Designing a minibinder against an Alphaproteobacteria toxin

The target is a toxin from an Alphaproteobacteria bacterium, or possibly one domain of it.

Target sequence: MTKFNVIVSPRAKRDLKDIYAYTLQSWGEKKADSYLSNIKTSFLQLLDNPKIGRERLDVQSNLRSLHVEKHVIFYKINDSVIYVLGVLHCRMDVMNYFPSSRE

Starting binder sequence: QEEYSEWSREDISNFLALIQGMHRALRKGGSPEEIGDFLGEIRKALRKKFSPEETLEFFSELARRLRRLRKKQ

All structures here are modeled, so every effect on binding is a prediction rather than a measurement.

Q: The binder's Ser5 sits in a short strand and makes a backbone hydrogen bond with the target's Val8. What does mutating serine 5 to arginine do?

A: Predicted binding is weaker than for the starting design, which is kept. The variant cannot be placed reliably on the target, so there are no contacts to explain why.

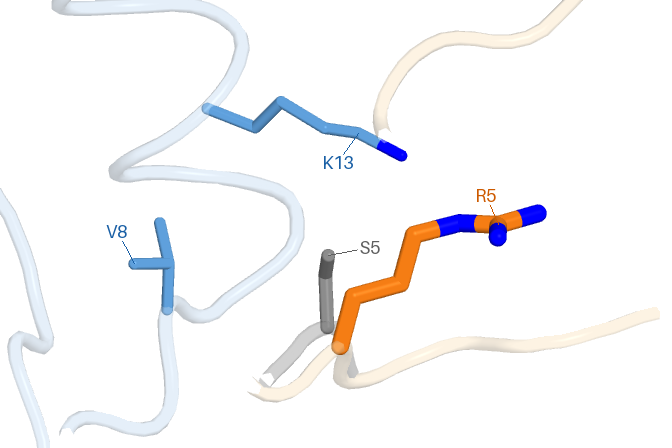
Serine 5 to arginine near the target's Val8 and Lys13, with the old side chain gray, the new one orange and target residues blue. Throughout, dashed lines are the polar contacts of just the one model drawn; the text follows the consensus of the predictions, so the two can differ.

Q: Ile19, in the binder's first helix, rests against the target's Tyr20. How does isoleucine 19 to leucine fare?

A: It ranks about level with the start and is not carried forward. Leu19 also meets Tyr20, which suggests that either shape of hydrophobic side chain suits this ring.

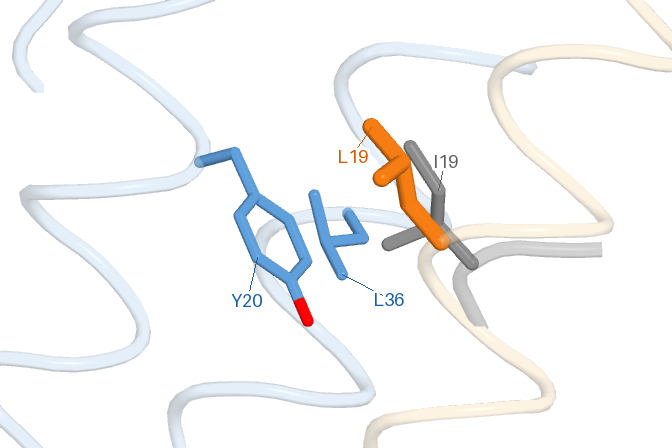
Isoleucine 19 to leucine, with the target's Tyr20 and Leu36.

Q: In the same helix, Leu16 touches the target's Lys40. What comes of leucine 16 to phenylalanine?

A: Predicted affinity rises, making this the best design so far. Phe16 keeps the Lys40 contact and also reaches the target's Leu36, Ile39 and Phe43. The larger ring probably fills a hydrophobic patch that leucine leaves partly uncovered.

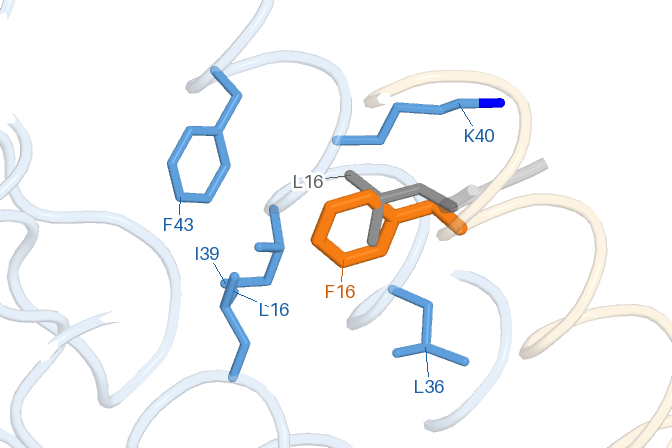
Leucine 16 to phenylalanine, among the target's Leu16, Leu36, Ile39, Lys40 and Phe43.

Q: The binder's Ile19 now touches the target's Tyr20 and Leu36, while Arg65, in the third helix, lies against the target's Ala21 and Leu24. What about isoleucine 19 to methionine with arginine 65 to leucine?

A: The pair comes out ahead in the prediction, and both mutations are kept. Met19 has the same partners as before, and Leu65 adds the target's Gln25. Leucine plausibly suits the nonpolar Ala21 and Leu24 better than a charged arginine does, though this variant alone cannot divide the credit.

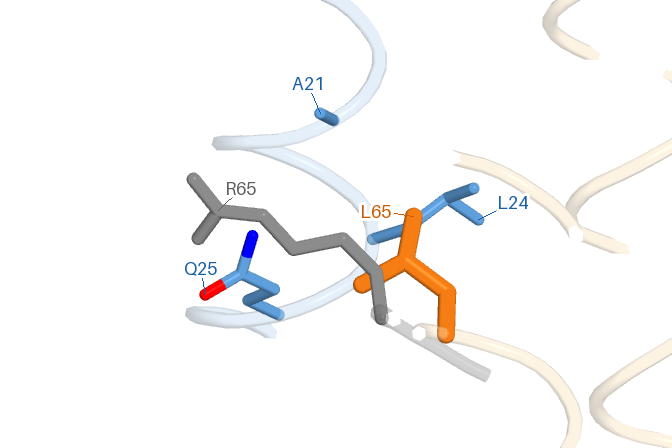
Arginine 65 to leucine, beside the target's Ala21, Leu24 and Gln25.

Q: Glu3, in the binder's opening loop, makes a backbone hydrogen bond to the target's Lys13, and Met19 contacts the target's Tyr20 and Leu36. What follows from glutamate 3 to aspartate plus methionine 19 to tyrosine?

A: The variant ranks lower than the best design so far and is dropped. Asp3 has no lasting contact, and its neighbors Glu2 and Tyr4 lose packing. Tyr19 gains a backbone hydrogen bond to the target's Tyr20 but leaves Leu36. Either the loosened loop or the bulkier ring could be responsible.

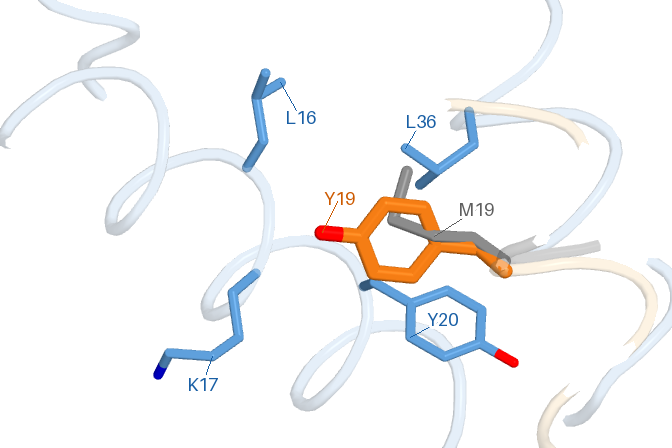
Methionine 19 to tyrosine, with the target's Leu16, Lys17, Tyr20 and Leu36.

Q: The binder's loop residue Tyr4 covers the target's Ile7, Ser9 and Pro10, and Phe58, in the third helix, meets the target's Lys17 and Tyr20. How do tyrosine 4 to lysine and phenylalanine 58 to valine fare together?

A: Predicted affinity falls, and neither is kept. Lys4 finds no stable partner, the binder's Glu2 and Glu3 lose contacts, and Val58 reaches only Lys17. Giving up broad aromatic surfaces probably costs packing, but each mutation's share is unknown.

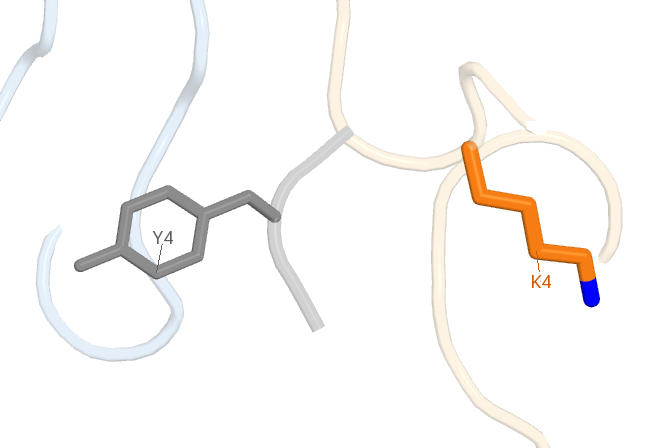
Tyrosine 4 to lysine, with the old binder laid onto the new pose and no target residue near enough to draw.

Q: Gln20, in the binder's first helix, hydrogen bonds to the target's Asp33 and Ser37 and touches Leu36. What does glutamine 20 to methionine do?

A: Predicted binding is about the same, so glutamine stays. Met20 lies against the same residues without the hydrogen bonds. Packing by a flexible chain of similar length may make up for them.

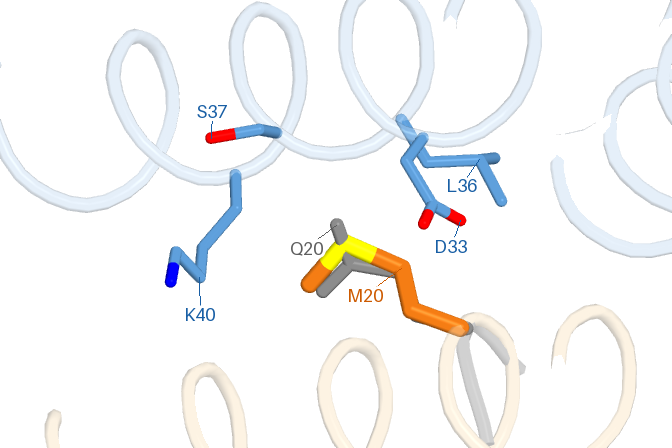
Glutamine 20 to methionine, near the target's Asp33, Leu36, Ser37 and Lys40.

Q: With the binder's Gln20 bonded to the target's Asp33 and Ser37, and its Phe58 against the target's Lys17 and Tyr20, what is the effect of glutamine 20 to leucine plus phenylalanine 58 to arginine?

A: The variant ranks far lower and is discarded. Its position on the target is too uncertain to read contacts from. Arginine might bring an unfavorable positive charge near Lys17, but that is conjecture, and the leucine may contribute too.

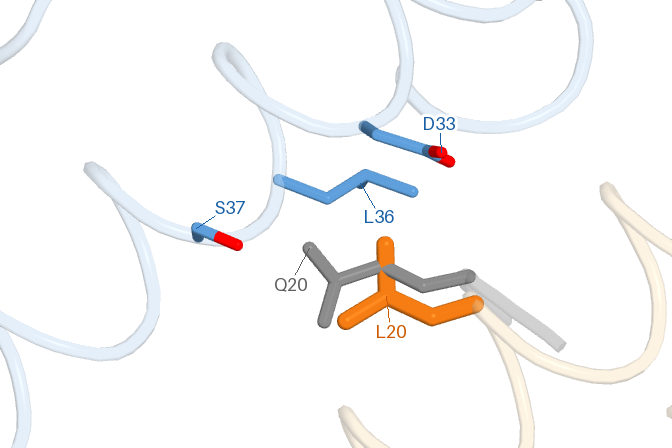
Glutamine 20 to leucine, with the target's Asp33, Leu36 and Ser37.

Q: Arg9, early in the binder's first helix, touches the target's Leu47 and forms a salt bridge with Asp48. Gln20 still bonds to the target's Asp33 and Ser37. What about arginine 9 to alanine with glutamine 20 to tryptophan?

A: The combination is predicted to weaken binding and is not kept. Ala9 only grazes the target's Leu44 and Leu47, and Trp20 rests on Asp33 and Ser37 without hydrogen bonds. The binder's Arg24 also loses its salt bridge to the target's Asp33. These losses seem to outweigh new salt bridges from the binder's Arg27.

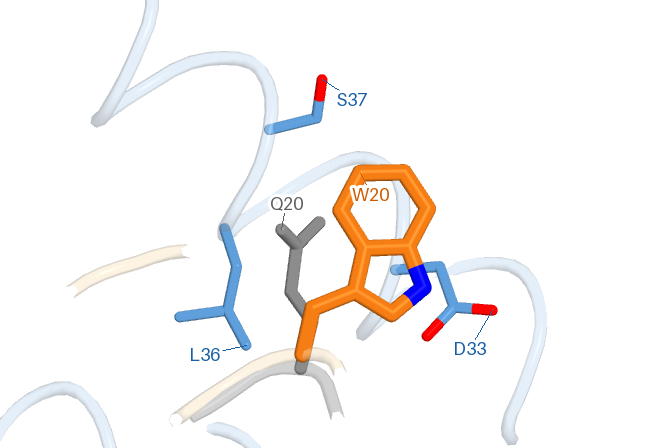
Glutamine 20 to tryptophan, beside the target's Asp33, Leu36 and Ser37.

Q: Lys71, near the end of the binder's third helix, has no consistent contact with the target. How does lysine 71 to arginine compare?

A: Predicted affinity is essentially unchanged, and lysine stays. Arg71 has no steady partner either, so a swap that preserves the charge probably matters little here.

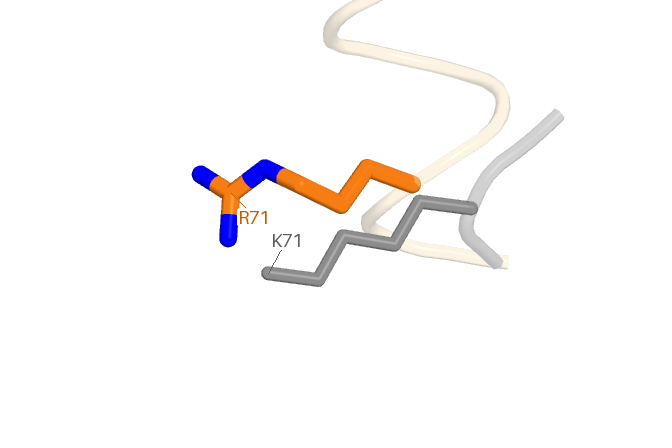
Lysine 71 to arginine, with no target residue close enough to draw.

Q: The binder's Arg9 lies along the target's Leu47 and pairs with Asp48. What does arginine 9 to leucine do on its own?

A: Predicted binding is much weaker, so arginine remains. Leu9 contacts the target's Leu44 and Leu47, but the salt bridge is gone and packing shifts elsewhere. Hydrophobic contact apparently cannot replace the charge pairing, which the alanine variant also lacks.

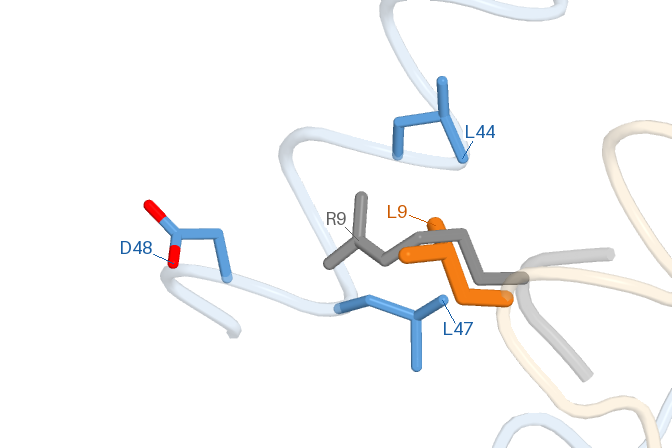
Arginine 9 to leucine, with the target's Leu44, Leu47 and Asp48.

Q: The binder's Met19 touches the target's Tyr20 and Leu36. What happens on changing methionine 19 to isoleucine, the starting residue?

A: The variant ranks about the same, and methionine is retained. Ile19 holds on to Tyr20 but not Leu36. Since undoing this mutation makes little difference, the earlier paired gain most likely comes from arginine 65 to leucine.

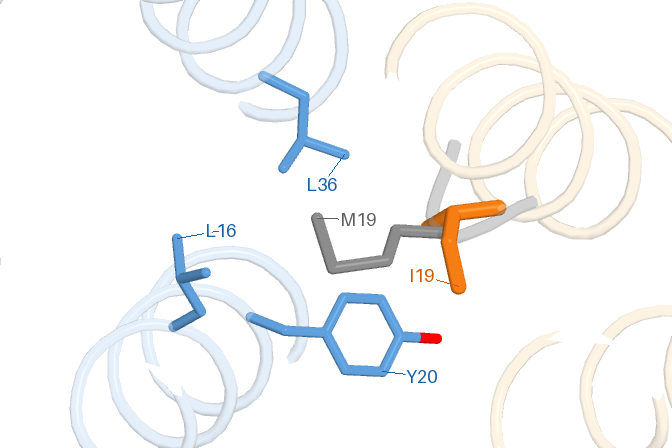
Methionine 19 to isoleucine, near the target's Leu16, Tyr20 and Leu36.

Q: Leu62, in the binder's third helix, also leans on the target's Tyr20. What comes of leucine 62 to isoleucine?

A: It ranks higher and becomes the best design so far. Ile62 still meets Tyr20, while the binder's Gln20 loses its hydrogen bond to the target's Ser37. The contacts do not explain the gain, though branching nearer the backbone may give a closer fit.

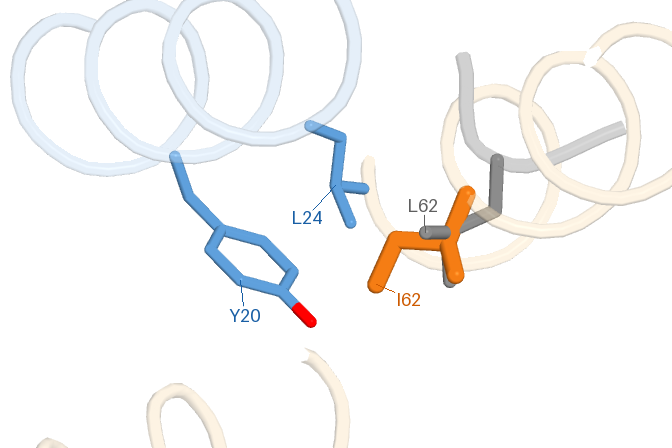
Leucine 62 to isoleucine, beside the target's Tyr20 and Leu24.

Q: The binder's Ser5 pairs through its backbone with the target's Val8. Glu61, in the third helix, forms a salt bridge with the target's Lys17, touches Ala21 and sits near the like-charged Asp18. How do serine 5 to threonine and glutamate 61 to aspartate fare?

A: They come out behind in the prediction and are dropped. The backbone bond, salt bridge and nearby like charge all persist, but the shorter Asp61 misses Ala21, and the binder's Glu6 leaves the target's Ile7. Reduced packing at either site could account for the result.

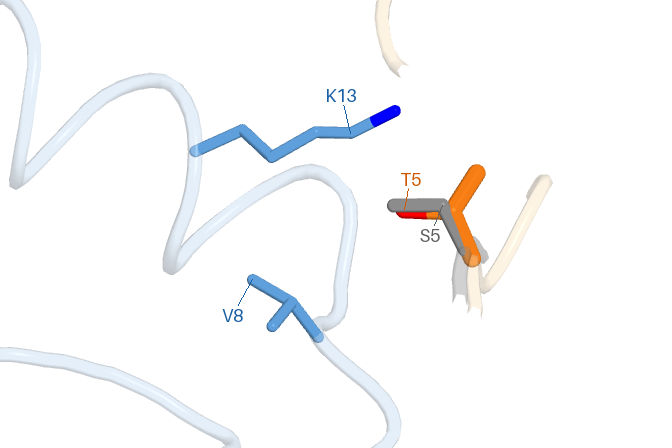
Serine 5 to threonine, with the target's Val8 and Lys13.

Q: Glu6, in the binder's strand, hydrogen bonds to the target's Asn5 and lies against both Asn5 and Ile7. Phe59, in the third helix, has no regular target contact. What about glutamate 6 to isoleucine with phenylalanine 59 to methionine?

A: Predicted binding is stronger, and both join the best design so far. Ile6 touches the same residues without the hydrogen bond, and Met59 stays out of the interface. Isoleucine favors strands and should suit the nonpolar Ile7, but an effect of Met59 within the binder cannot be excluded.

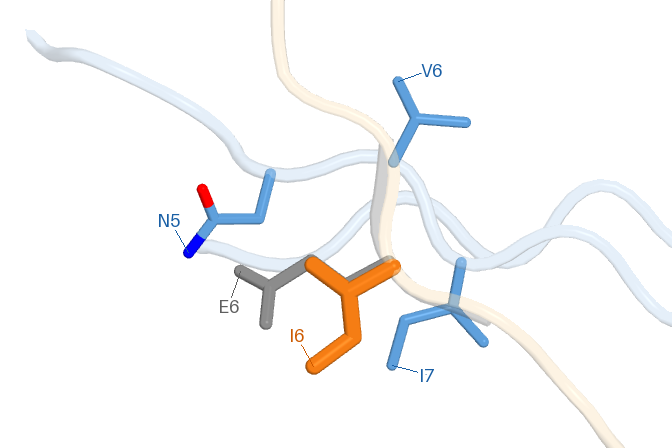
Glutamate 6 to isoleucine, alongside the target's Asn5, Val6 and Ile7.

Q: The binder's Gln20 now hydrogen bonds to the target's Asp33 and touches Leu36 and Ser37. Lys28, later in the same binder helix, has no stable target partner. What follows from glutamine 20 to methionine plus lysine 28 to arginine?

A: Predicted affinity holds about steady, and neither is adopted. Met20 contacts Leu36 and Ser37, while Arg28 remains unengaged. Again, hydrogen bonding at position 20 looks dispensable when methionine supplies packing.

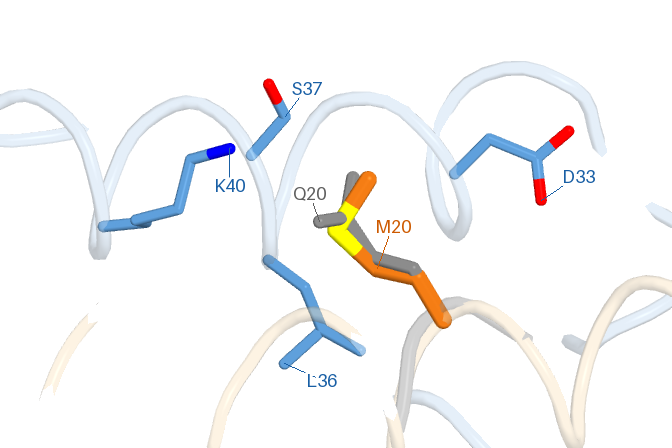
Glutamine 20 to methionine, with the target's Asp33, Leu36, Ser37 and Lys40.

Q: Neither Asp11, in the binder's first helix, nor Ser31, in the loop after it, holds a contact with the target. What do aspartate 11 to alanine and serine 31 to proline do?

A: Predicted affinity falls sharply, and both are discarded. The new residues also lack target partners, yet the binder's His23 leaves the target's Leu36, and its Ile62 leaves the target's Tyr20. Direct contacts do not explain so large a drop. One possibility is that the mutations disturb how the binder's helices sit together.

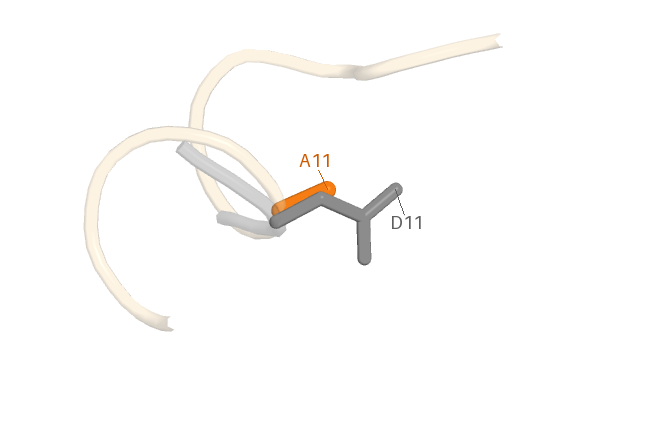
Aspartate 11 to alanine, with no target residue near enough to show.

Q: The binder's Tyr4 rests on the target's Ile7, Ser9 and Pro10, and its Arg9 engages the target's Leu47 and Asp48. How does tyrosine 4 to arginine with arginine 9 to asparagine compare?

A: This variant ranks lower and is set aside. Arg4 only brushes the target's Lys13, and the binder's Glu2 and Glu3 lose their contacts. Asn9 touches the target's Leu44 but makes no salt bridge. Both losses echo earlier variants, and either could explain the outcome.

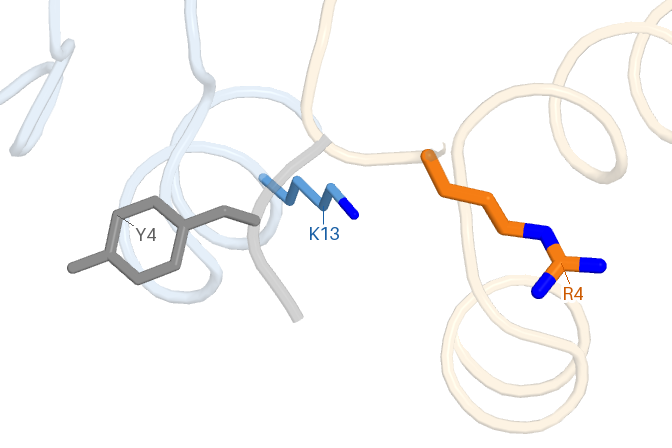
Tyrosine 4 to arginine near the target's Lys13, with the old binder laid onto the new pose.

Q: Phe50, in the loop before the binder's third helix, touches the target's Lys13, and Phe58 meets the target's Lys17 and Tyr20. What comes of phenylalanine 50 to tryptophan with phenylalanine 58 to tyrosine?

A: The pair comes out far behind in the prediction, so both phenylalanines stay. Trp50 moves from Lys13 to Lys17, Tyr58 loses Tyr20, and the binder's His23 parts from the target's Thr23. Larger, more polar rings may fit this region poorly, though their effects cannot be separated.

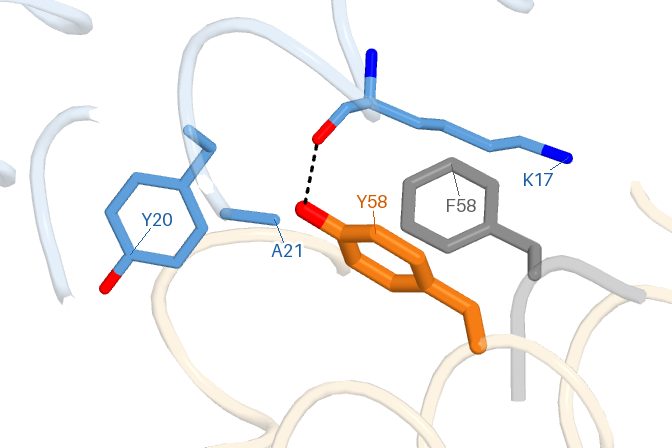
Phenylalanine 58 to tyrosine, with the target's Lys17, Tyr20 and Ala21.

Q: Which design is best overall?

A: It carries glutamate 6 to isoleucine, leucine 16 to phenylalanine, isoleucine 19 to methionine, phenylalanine 59 to methionine, leucine 62 to isoleucine and arginine 65 to leucine. It ranks far higher than the start, and its interface is predicted with confidence.

Final binder sequence: QEEYSIWSREDISNFFALMQGMHRALRKGGSPEEIGDFLGEIRKALRKKFSPEETLEFMSEIARLLRRLRKKQ

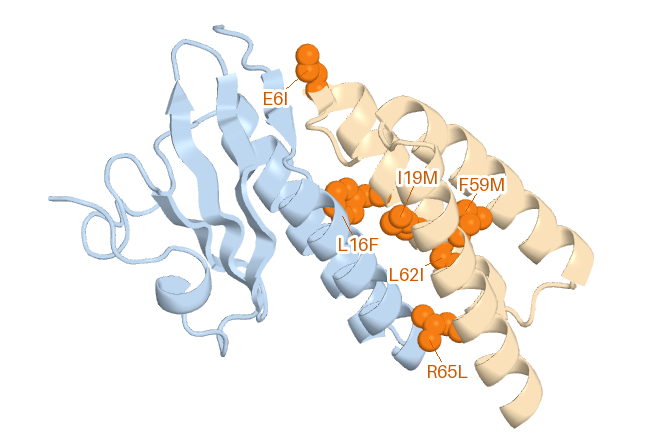
The whole final complex, with the target pale blue, the binder pale orange and side chains that differ from the start as orange spheres.

Q: What does this target want from a binder?

A: The predictions favor well-fitted hydrophobic side chains against the target's helices: phenylalanine at binder position 16 for the patch around Leu36, Ile39 and Phe43, isoleucine at 62 for Tyr20 and Leu24, and leucine at 65 for Ala21 and Leu24. They also favor arginine at 9, paired with the target's Asp48.

The binder's Ser5 and Trp7 hold the target's strand through backbone bonds. Evidence from paired mutations, which is less certain, supports Tyr4, Ile6, Phe50 and Phe58 in the binder. Its position 19 accepts isoleucine, leucine or methionine, and position 20 glutamine or methionine.

The predictions disfavor removing the binder's Arg9 or putting arginine at 5. They also suggest caution over bulky rings at 19 or 20, replacing the aromatic residues at 4, 50 or 58, and combining alanine at 11 with proline at 31, even though neither of those last sites steadily touches the target.